The binder covers one face of the target, a winged helix-turn-helix domain-containing protein from an Actinomycetes bacterium. Helices form most of that face, edged by loops and a little strand. The binder is an antibody Fv with a heavy and a light chain, each numbered sequentially from 1. The structures are computed models, and every reported effect on binding likewise comes from a computed interface score, not from an experiment.

Target sequence: MDGQSAELTPTEFKLLYTLAQQPGRVATRDELLQKIWGRRETHRDRTVDVFVGRLRDKIDRRASKHTFVQTRYGVGYKLEAVPK

Starting design: VH: QVQLPESGPRLVKPSETLSLTCSVSGESISSSSLYYTWIRQHPGKGLEWIGNIFSTGLTDYSPSLKTRLTISIDTSKNQFYLRLNSATAADTAVYYCARYGLEDNPELNTVTVKMVWGQGTTVTVSS VL: DIVMTQSPLSLPVTPGEPASISCRSSQSLSLLSILNLLDWYLQKPGQSPQLLIYLASNRASGVPDRFSGSGSGTYFTLKISRVEAEDVGVYYCMQGRQLPRTFGQGTKVEIK

In silico complex, binder last:
């Protein structure tokens, strides 16, 4: 896919690009679940957290100077460059 | 198939409010779209971004218009709106609504951006 | 505001030949060193604009593969490998890196 990383799955690309539309703003786990998977958050639904972990493996843990996918505990996730 | 016709008055008097509606069909506004947006084009000129709204109701506005501008959403009617107060002749333009969204292709296991535009509506601000 | 400057502003073309349009931004469009938030649009005569390229190099849904985008940072190029008569119109780049989102002034492509 031109312009997409060969490492990102379609779902991981959706997650990244959704976060990139509002850089620095927190997207709630329920919002991400609805936008990307079409359902509401329930007790024990860890789908968003699992895919954030996969995205971090591909972009944050391989980056030399910064992490990019940030957790706002109790709320959700955002894109923001933070020094390692 | 997603369609976004614009509607509203074609003639607006100076100092009055320019109000437009974008009616979304073929998808729910609360679905997987990235954002909905208003863009205008002054006569003989290029494109100007006005603002956008997310399905959550969050908005981003052009700073030059922000003090006069409201973009809002009504999910029960599947519509979003542009309201620009205190209109002047400088607001004369073709106004477009558009949807910037993601499209799955499960056969190719791919995701791409698909943007859908309304047909545009001309608004003239004149005495 | 990020100023987007296109070149050329007018591009007469011969069908079957390649064409190239450049776009330069006054600030880097790179987000997080991994995304270049630059789109390309075509407005055909009498029509609404349509998205061609997003994130500098990705073709939007339904866009023919004769269109390609490249570049990063502050300099970007749209190429048409073999121009067809239906490709005439005004091409715009747009940056999504910083609000307000801003367009280039447009490049008019027409058959010579």
């Amino acid at each position: 896919m031109d312009g997409q990383s060969a490492e990102l799955t379609p779902t991981e690309f959706k997650l990244l690009y959704t976060l990139a539309q509002q850089p620095g703003r927190v997207a709630t786990r329920d919002e991400l679940l609805q936008k990307i998977w079409g359902r509401r958050e329930t007790h024990r639904d860890r789908t968003v957290d699992v895919f954030v972990g996969r995205l971090r493996d591909k972009i944050d843990r391989r980056a030399s100077k910064h992490t990019f996918v940030q957790t706002r505990y109790g709320v959700g996730y955002k894109l923001e460059a933070v020094p390692k | 198939q997603v369609q976004l016709p614009e509607s509203g008055p074609r003639l607006v008097k100076p100092s009055e409010t320019l109000s437009l509606t974008c009616s979304v069909s073929g998808e729910s506004i609360s679905s997987s779209s990235l954002y909905y947006t208003w863009i205008r084009q002054h006569p003989g000129k290029g494109l100007e971004w006005i603002g956008n709204i997310f399905s959550t109701g969050l908005t981003d506005y052009s700073p030059s218009l922000k003090t006069r501008l409201t973009i809002s959403i009504d999910t029960s009617k599947n519509q979003f709106y542009l309201r620009l107060n205190s209109a002047t002749a400088a607001d004369t333009a073709v106004y477009y609504c558009a949807r910037y969204g993601l499209e799955d292709n499960p056969e190719l296991n791919t995701v791409t951006v698909k943007m859908v535009w309304g047909q545009g509506t001309t608004v003239t601000v004149s005495s | 505001d990020i100023v987007m400057t296109q070149s050329p502003l007018s591009l007469p073309v011969t069908p079957g030949e390649p064409a190239s349009i450049s776009c330069r931004s006054s600030q880097s469009l790179s987000l997080l060193s991994i995304l270049n938030l630059l789109d390309w649009y075509l407005q055909k005569p009498g029509q609404s604009p349509q998205l061609l390229i997003y994130l500098a190099s990705n073709r939007a849904s339904g866009v023919p593969d004769r269109f390609s985008g490249s570049g990063s940072g502050t300099y970007f190029t749209l190429k048409i490998s073999r121009v067809e008569a239906e490709d005439v119109g005004v091409y715009y780049c747009m940056q999504g890196r910083q609000l307000p989102r801003t367009f280039g002034q447009g490049t008019k492509v027409e058959i010579k």

In the starting model, heavy L34, Y100, L102 and V113 gather around target Y17, with light L55 beside them. Heavy D104 forms a salt bridge with target K14, and heavy D60 another with target R25. Light L32 and L35 cover greasy target residues, and light N58 hydrogen-bonds to the backbone of target D2 and G3. This design is the first baseline.

## Trial 1: CDR-H2, CDR-L1, CDR-L2

Does the heavy L58S + light I34L + light N58L variant represent an improvement in binding to the target?

No; predicted binding is neither better nor worse, and the baseline stays. Heavy S58 gains a hydrogen bond to target R25, light L34 still packs on target I59, and light L58 loses the contacts asparagine made with target D2 and G3. The new polar contact may offset the lost ones.

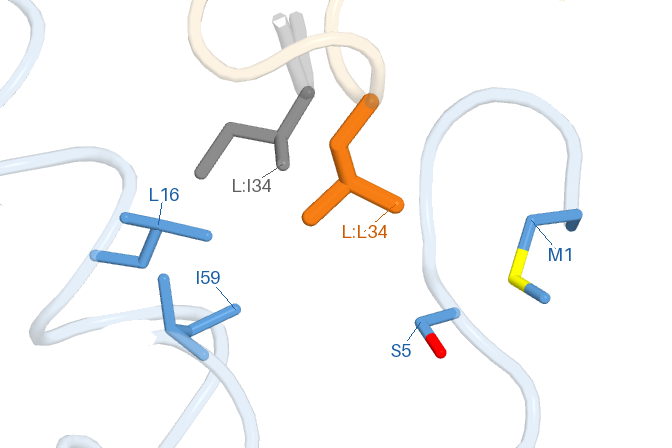
Light I34L, with the old side chain gray, the new one orange and target residues M1, S5, L16 and I59 blue. These views use one predicted model apiece and draw its polar contacts as dashes; the text follows the consensus of the predictions, so the two can differ.

## Trial 2: CDR-H1, CDR-L1

Does heavy S32N + light L32S reduce the binder's affinity for the target?

No, it is predicted to raise it, and this variant becomes the baseline. Light S32 keeps packing on target F68 but gives up target L79, while light L31 loses target A20. Heavy N32 sits only at the fringe of target K35, as serine did. These contacts don't explain the gain.

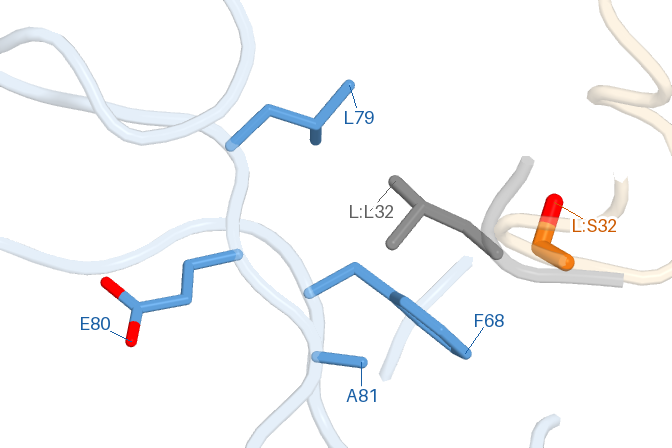
Light L32S beside target residues F68, L79, E80 and A81.

## Trial 3: CDR-H1, CDR-L1

If heavy S31L + light L31A + light L35I were made, would binding to the target suffer?

Yes, binding is predicted to suffer, so the baseline stays. Light I35 still packs on target L16, but light A31 has only marginal contact with target L79, where leucine packed. Heavy Y100 also loses its packing and hydrogen bond to target Y17. Alanine's small size probably leaves greasy surface less well covered, though the three substitutions can't be separated.

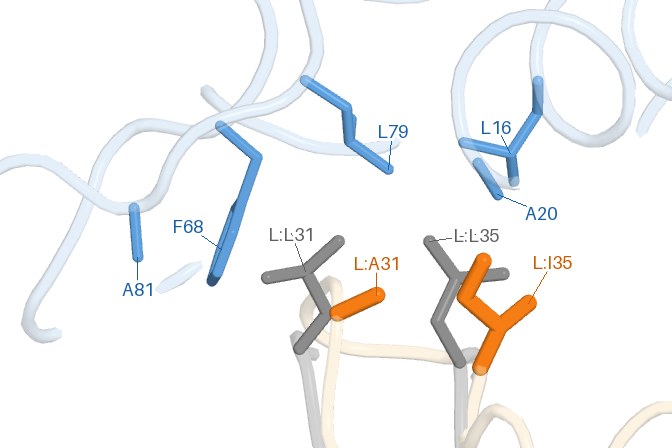
Light L35I and light L31A near target residues L16, A20, F68, L79 and A81.

## Trial 4: CDR-H2, CDR-L1, CDR-L3

Would you say the heavy F54Y + light I34L + light G96S variant is a gain or a loss for binding?

Seemingly neither; the prediction is a wash, and the baseline stays. Heavy Y54 keeps phenylalanine's packing on target Q22 and adds a hydrogen bond to the backbone of target Q21. Light L34 holds target I59 but trades target L16 for L8. Light S96 only grazes target Q21. Leucine and isoleucine are similar in size and greasiness, which may be why that swap costs little.

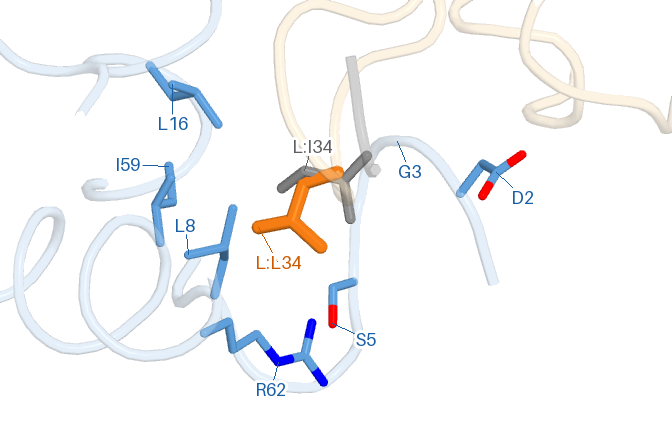
Light I34L among target residues D2, G3, S5, L8, L16, I59 and R62.

## Trial 5: CDR-L1, CDR-L2

Is the light I34G + light N58L variant a stronger binder?

No, it is predicted to be a far weaker one, and the baseline stays. Light I34 packs on target L16 and I59, and light N58 holds target D2. With both changed, the model no longer places the binder reliably, so the new contacts can't be read. Glycine has no side chain to fill the greasy spot, a likely part of the loss.

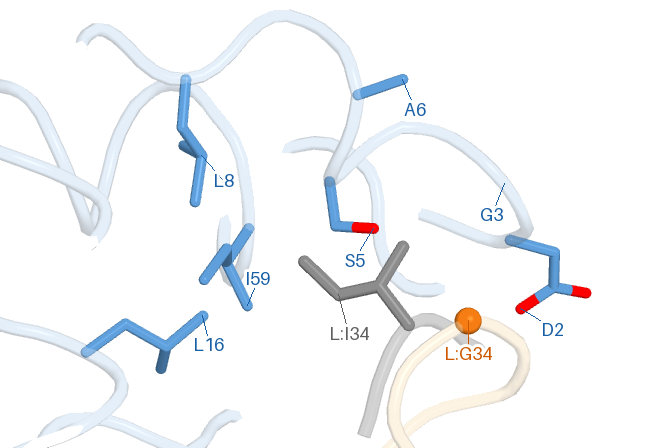
Light I34G near target residues D2, G3, S5, A6, L8, L16 and I59.

## Trial 6: CDR-H2, CDR-L1

Does the heavy L58S + light L31F variant represent an improvement in binding to the target?

No; predicted binding is about level, and the baseline stays. Light F31 keeps leucine's packing on target L79 and extends it to target F68 and E80. Heavy S58 makes only glancing contact with target Q22 and R25, much as leucine did. The wider reach of phenylalanine brings no visible benefit, and the contacts don't say why.

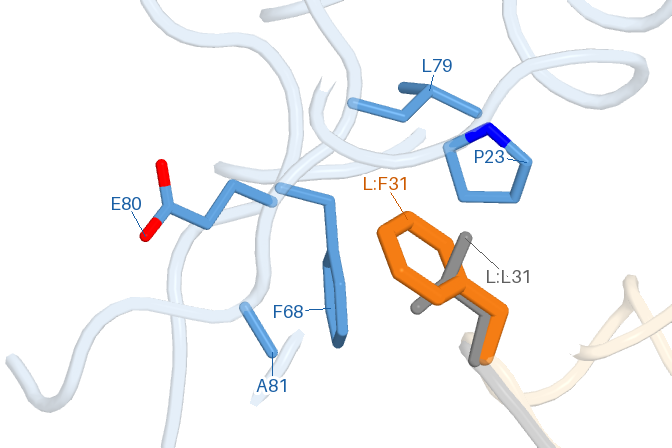
Light L31F beside target residues P23, F68, L79, E80 and A81.

## Trial 7: CDR-H1, CDR-L1, light framework

Does heavy Y35T + light S33A + light Y54I reduce the binder's affinity for the target?

Yes, it is predicted to reduce it, and the baseline stays. Heavy T35 loses the packing tyrosine had on target Q21, and neighboring heavy L34 lets go of target Y17, T18 and Q21. Light I54 still packs on target Y17, and light position 33 touches nothing either way. Threonine is probably too small to do tyrosine's job.

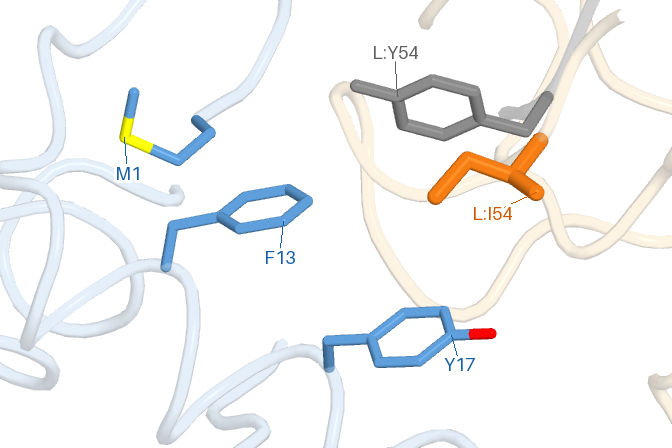
Light Y54I with target residues M1, F13 and Y17.

## Trial 8: CDR-H3, CDR-L1

If heavy Y100N + light S32L were made, would binding to the target suffer?

Yes, predicted binding suffers, and the baseline stays. Heavy Y100 both packs on and hydrogen-bonds to target Y17; asparagine manages only slight contact there. Light L32 gains target I59 while keeping F68. The lost aromatic ring seems a plausible cause, but the light substitution came with it.

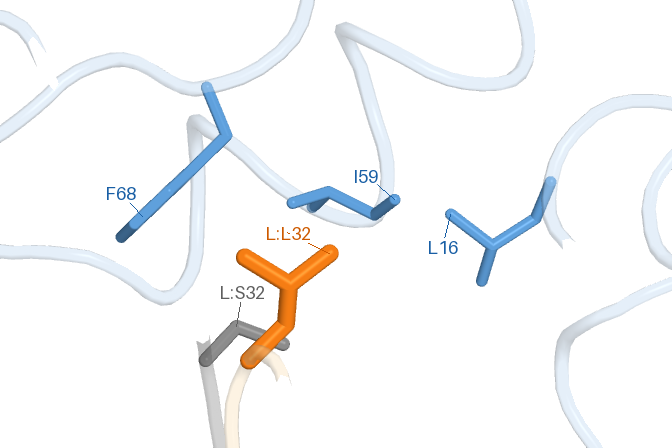
Light S32L near target residues L16, I59 and F68.

## Trial 9: CDR-H1, light framework

Is the heavy Y35K + light Y54K variant a gain or a loss for binding, in your view?

Seemingly a large loss, by prediction, and the baseline stays. Heavy K35 hardly meets target Q21, heavy L34 loses target T18 and Q21, and heavy Y100 loses its hydrogen bond to target Y17. Light K54 still packs on target Y17. Both substitutions trade an aromatic ring for a flexible charged chain, which probably suits this packed region poorly.

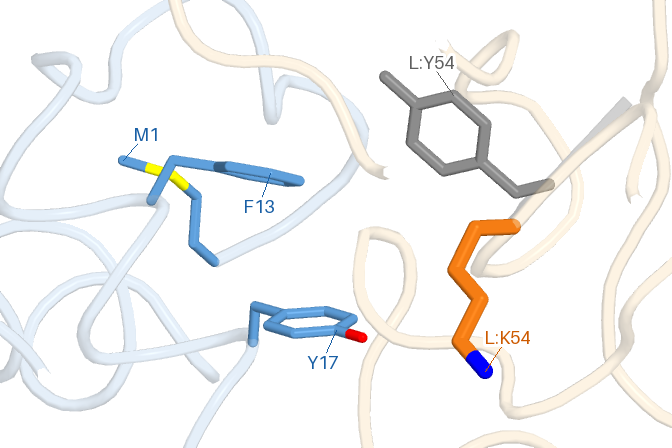
Light Y54K with target residues M1, F13 and Y17.

## Trial 10: CDR-H1

Is the heavy L34M + heavy Y35N variant a stronger binder?

No, it is predicted to be weaker, and the baseline stays. Heavy M34 loses leucine's contacts with target Y17, T18 and Q21. Heavy N35 swaps packing on target Q21 for a hydrogen bond to it, while heavy Y100 loses target Y17 altogether. One new polar contact probably can't repay that much lost packing.

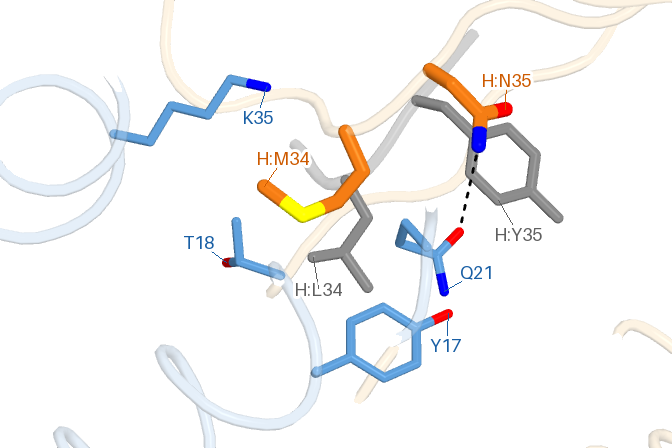
Heavy L34M and heavy Y35N beside target residues Y17, T18, Q21 and K35.

## Trial 11: CDR-L2, CDR-L3

Does the light N58T + light R101I variant represent an improvement in binding to the target?

No, a large regression is predicted, and the baseline stays. Light T58 loses asparagine's packing and hydrogen bond at target D2. Light position 101 merely brushes target Q21 before and after. The whole binder also shifts, moving heavy Y35 from target Q21 to Y17. The contacts don't show which substitution is to blame.

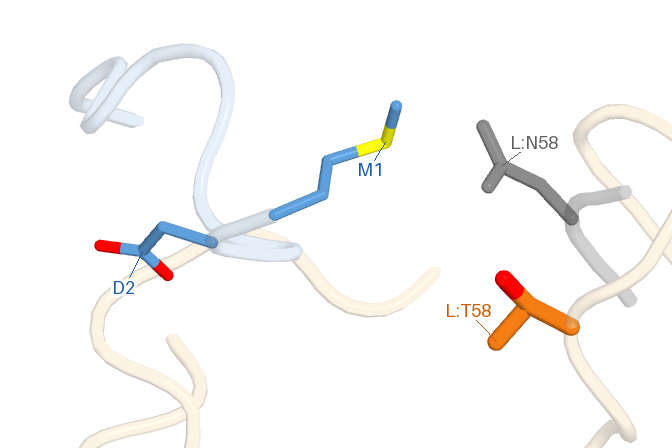
Light N58T with target residues M1 and D2.

## Trial 12: CDR-H1, CDR-H2

Does heavy S30T + heavy F54Y + heavy L58S reduce the binder's affinity for the target?

No, it is predicted to raise it, and this variant becomes the baseline. Heavy Y54 packs on target Q22 just as phenylalanine did, heavy S58 stays at the margin of target Q22 and R25, and heavy position 30 touches nothing in either version. The listed contacts hardly change, so they don't account for the gain.

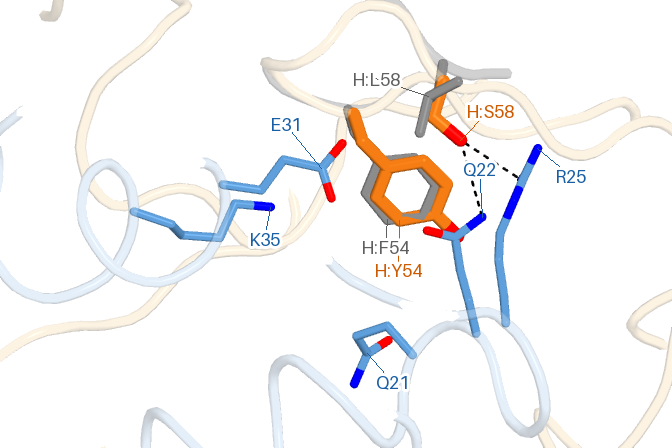
Heavy F54Y and heavy L58S near target residues Q21, Q22, R25, E31 and K35.

## Trial 13: CDR-H2, CDR-L2

If heavy S55D + heavy D60N + light N58L were made, would binding to the target suffer?

No, it is predicted to hold steady, and the baseline stays. Heavy D55 forms a salt bridge with target K35, opposite charges meeting. Against that, heavy N60 loses its contacts with target Q22, and light L58 loses those with target D2, G3 and Q4. Gains and losses may roughly cancel.

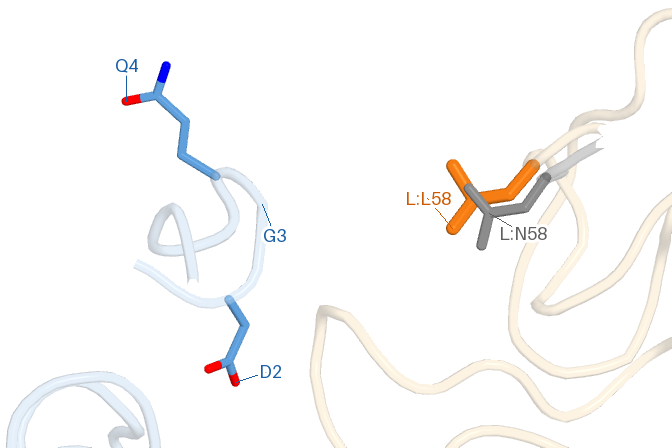
Light N58L beside target residues D2, G3 and Q4.

## Trial 14: CDR-H2, CDR-L1

Would you call the heavy S55D + light I34L variant a gain or a loss for binding?

Seemingly neither; predicted binding is a wash, and the baseline stays. Heavy D55 again pairs with target K35. Light L34 keeps target I59 but gives up target L16. The added salt bridge brings no net benefit, perhaps because of that lost packing.

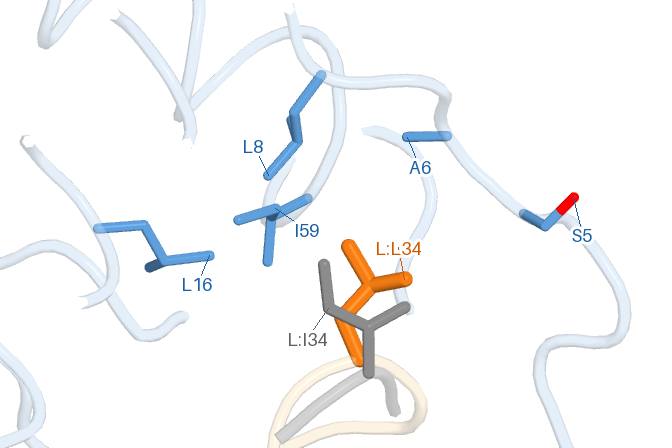
Light I34L among target residues S5, A6, L8, L16 and I59.

## Trial 15: CDR-H1, CDR-H3, CDR-L2

Is the heavy L34A + heavy L102Y + light S57G variant a stronger binder?

No, it is predicted to be far weaker, and the baseline stays. Heavy Y102 gains packing on target Y17 and hydrogen bonds at target K14 and T18. Yet heavy A34 loses target Y17, T18 and Q21, and heavy Y100 and D60 lose their hydrogen bonds. Light G57 drops a faint contact with target G3. Alanine is probably too small to replace leucine's greasy cover.

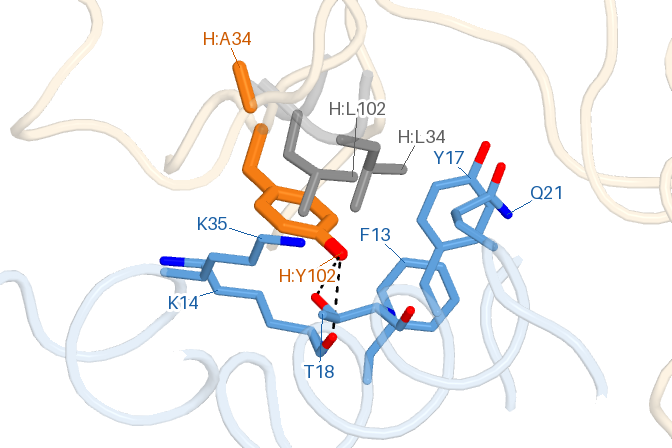
Heavy L102Y and heavy L34A near target residues F13, K14, Y17, T18, Q21 and K35.

## Trial 16: CDR-L1, CDR-L2

Does the light S32D + light L35R + light N58G variant represent an improvement in binding to the target?

No, a regression is predicted, and the baseline stays. Light R35 leaves target L16 for Q4 and L8, light D32 lies against target I59 and F68, and light G58 loses most of asparagine's contacts. The binder shifts as well. Charged side chains probably sit poorly against such greasy neighbors.

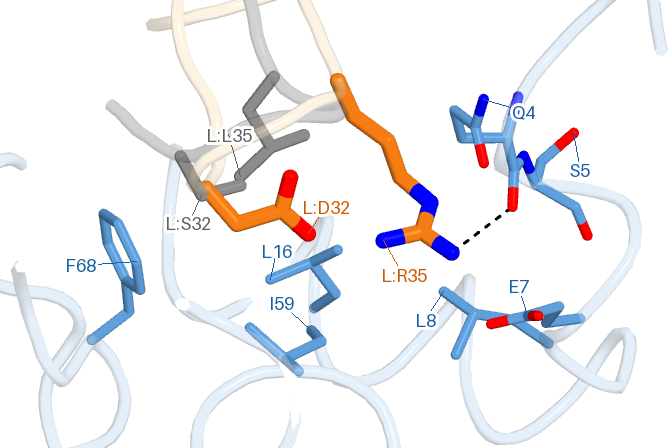
Light L35R and light S32D with target residues Q4, S5, E7, L8, L16, I59 and F68.

## The design that stands

The best design is the one from trial 12. It carries heavy S30T, S32N, F54Y and L58S plus light L32S, and is predicted to bind far better than the start.

Final design: VH: QVQLPESGPRLVKPSETLSLTCSVSGESITSNSLYYTWIRQHPGKGLEWIGNIYSTGSTDYSPSLKTRLTISIDTSKNQFYLRLNSATAADTAVYYCARYGLEDNPELNTVTVKMVWGQGTTVTVSS VL: DIVMTQSPLSLPVTPGEPASISCRSSQSLSLSSILNLLDWYLQKPGQSPQLLIYLASNRASGVPDRFSGSGSGTYFTLKISRVEAEDVGVYYCMQGRQLPRTFGQGTKVEIK

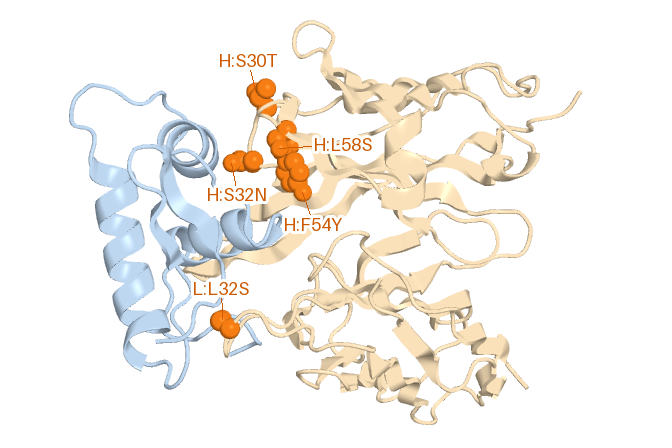
The whole final complex, with the target pale blue, the binder pale orange and the side chains that differ from the start as orange spheres.

## What this target wants from a binder

The predictions favor a greasy and aromatic core around target Y17. Heavy L34, Y35 and Y100 are best kept: every variant that changes one of them is predicted to be weaker, though always alongside other substitutions. Light Y54 looks similar, but it was changed only together with heavy Y35.

In CDR-L1, light position 34 wants a bulky greasy side chain. Leucine is tolerated in three variants, while glycine appears in a far weaker one. Leucine also looks safest at light 35, and light 31 accepts phenylalanine more readily than alanine. At light 32, small, polar serine is favored over leucine or aspartate, though never tested alone.

At the rim, heavy Y54 and S58 are level or better wherever they appear. Heavy D55 can pair with target K35, yet adds no predicted gain. Light N58 is less clear: leucine there is level in two variants, while threonine and glycine appear only in weaker ones.

What to avoid, then, is shrinking or charging the packed center, and counting on a new polar contact to make up for lost packing.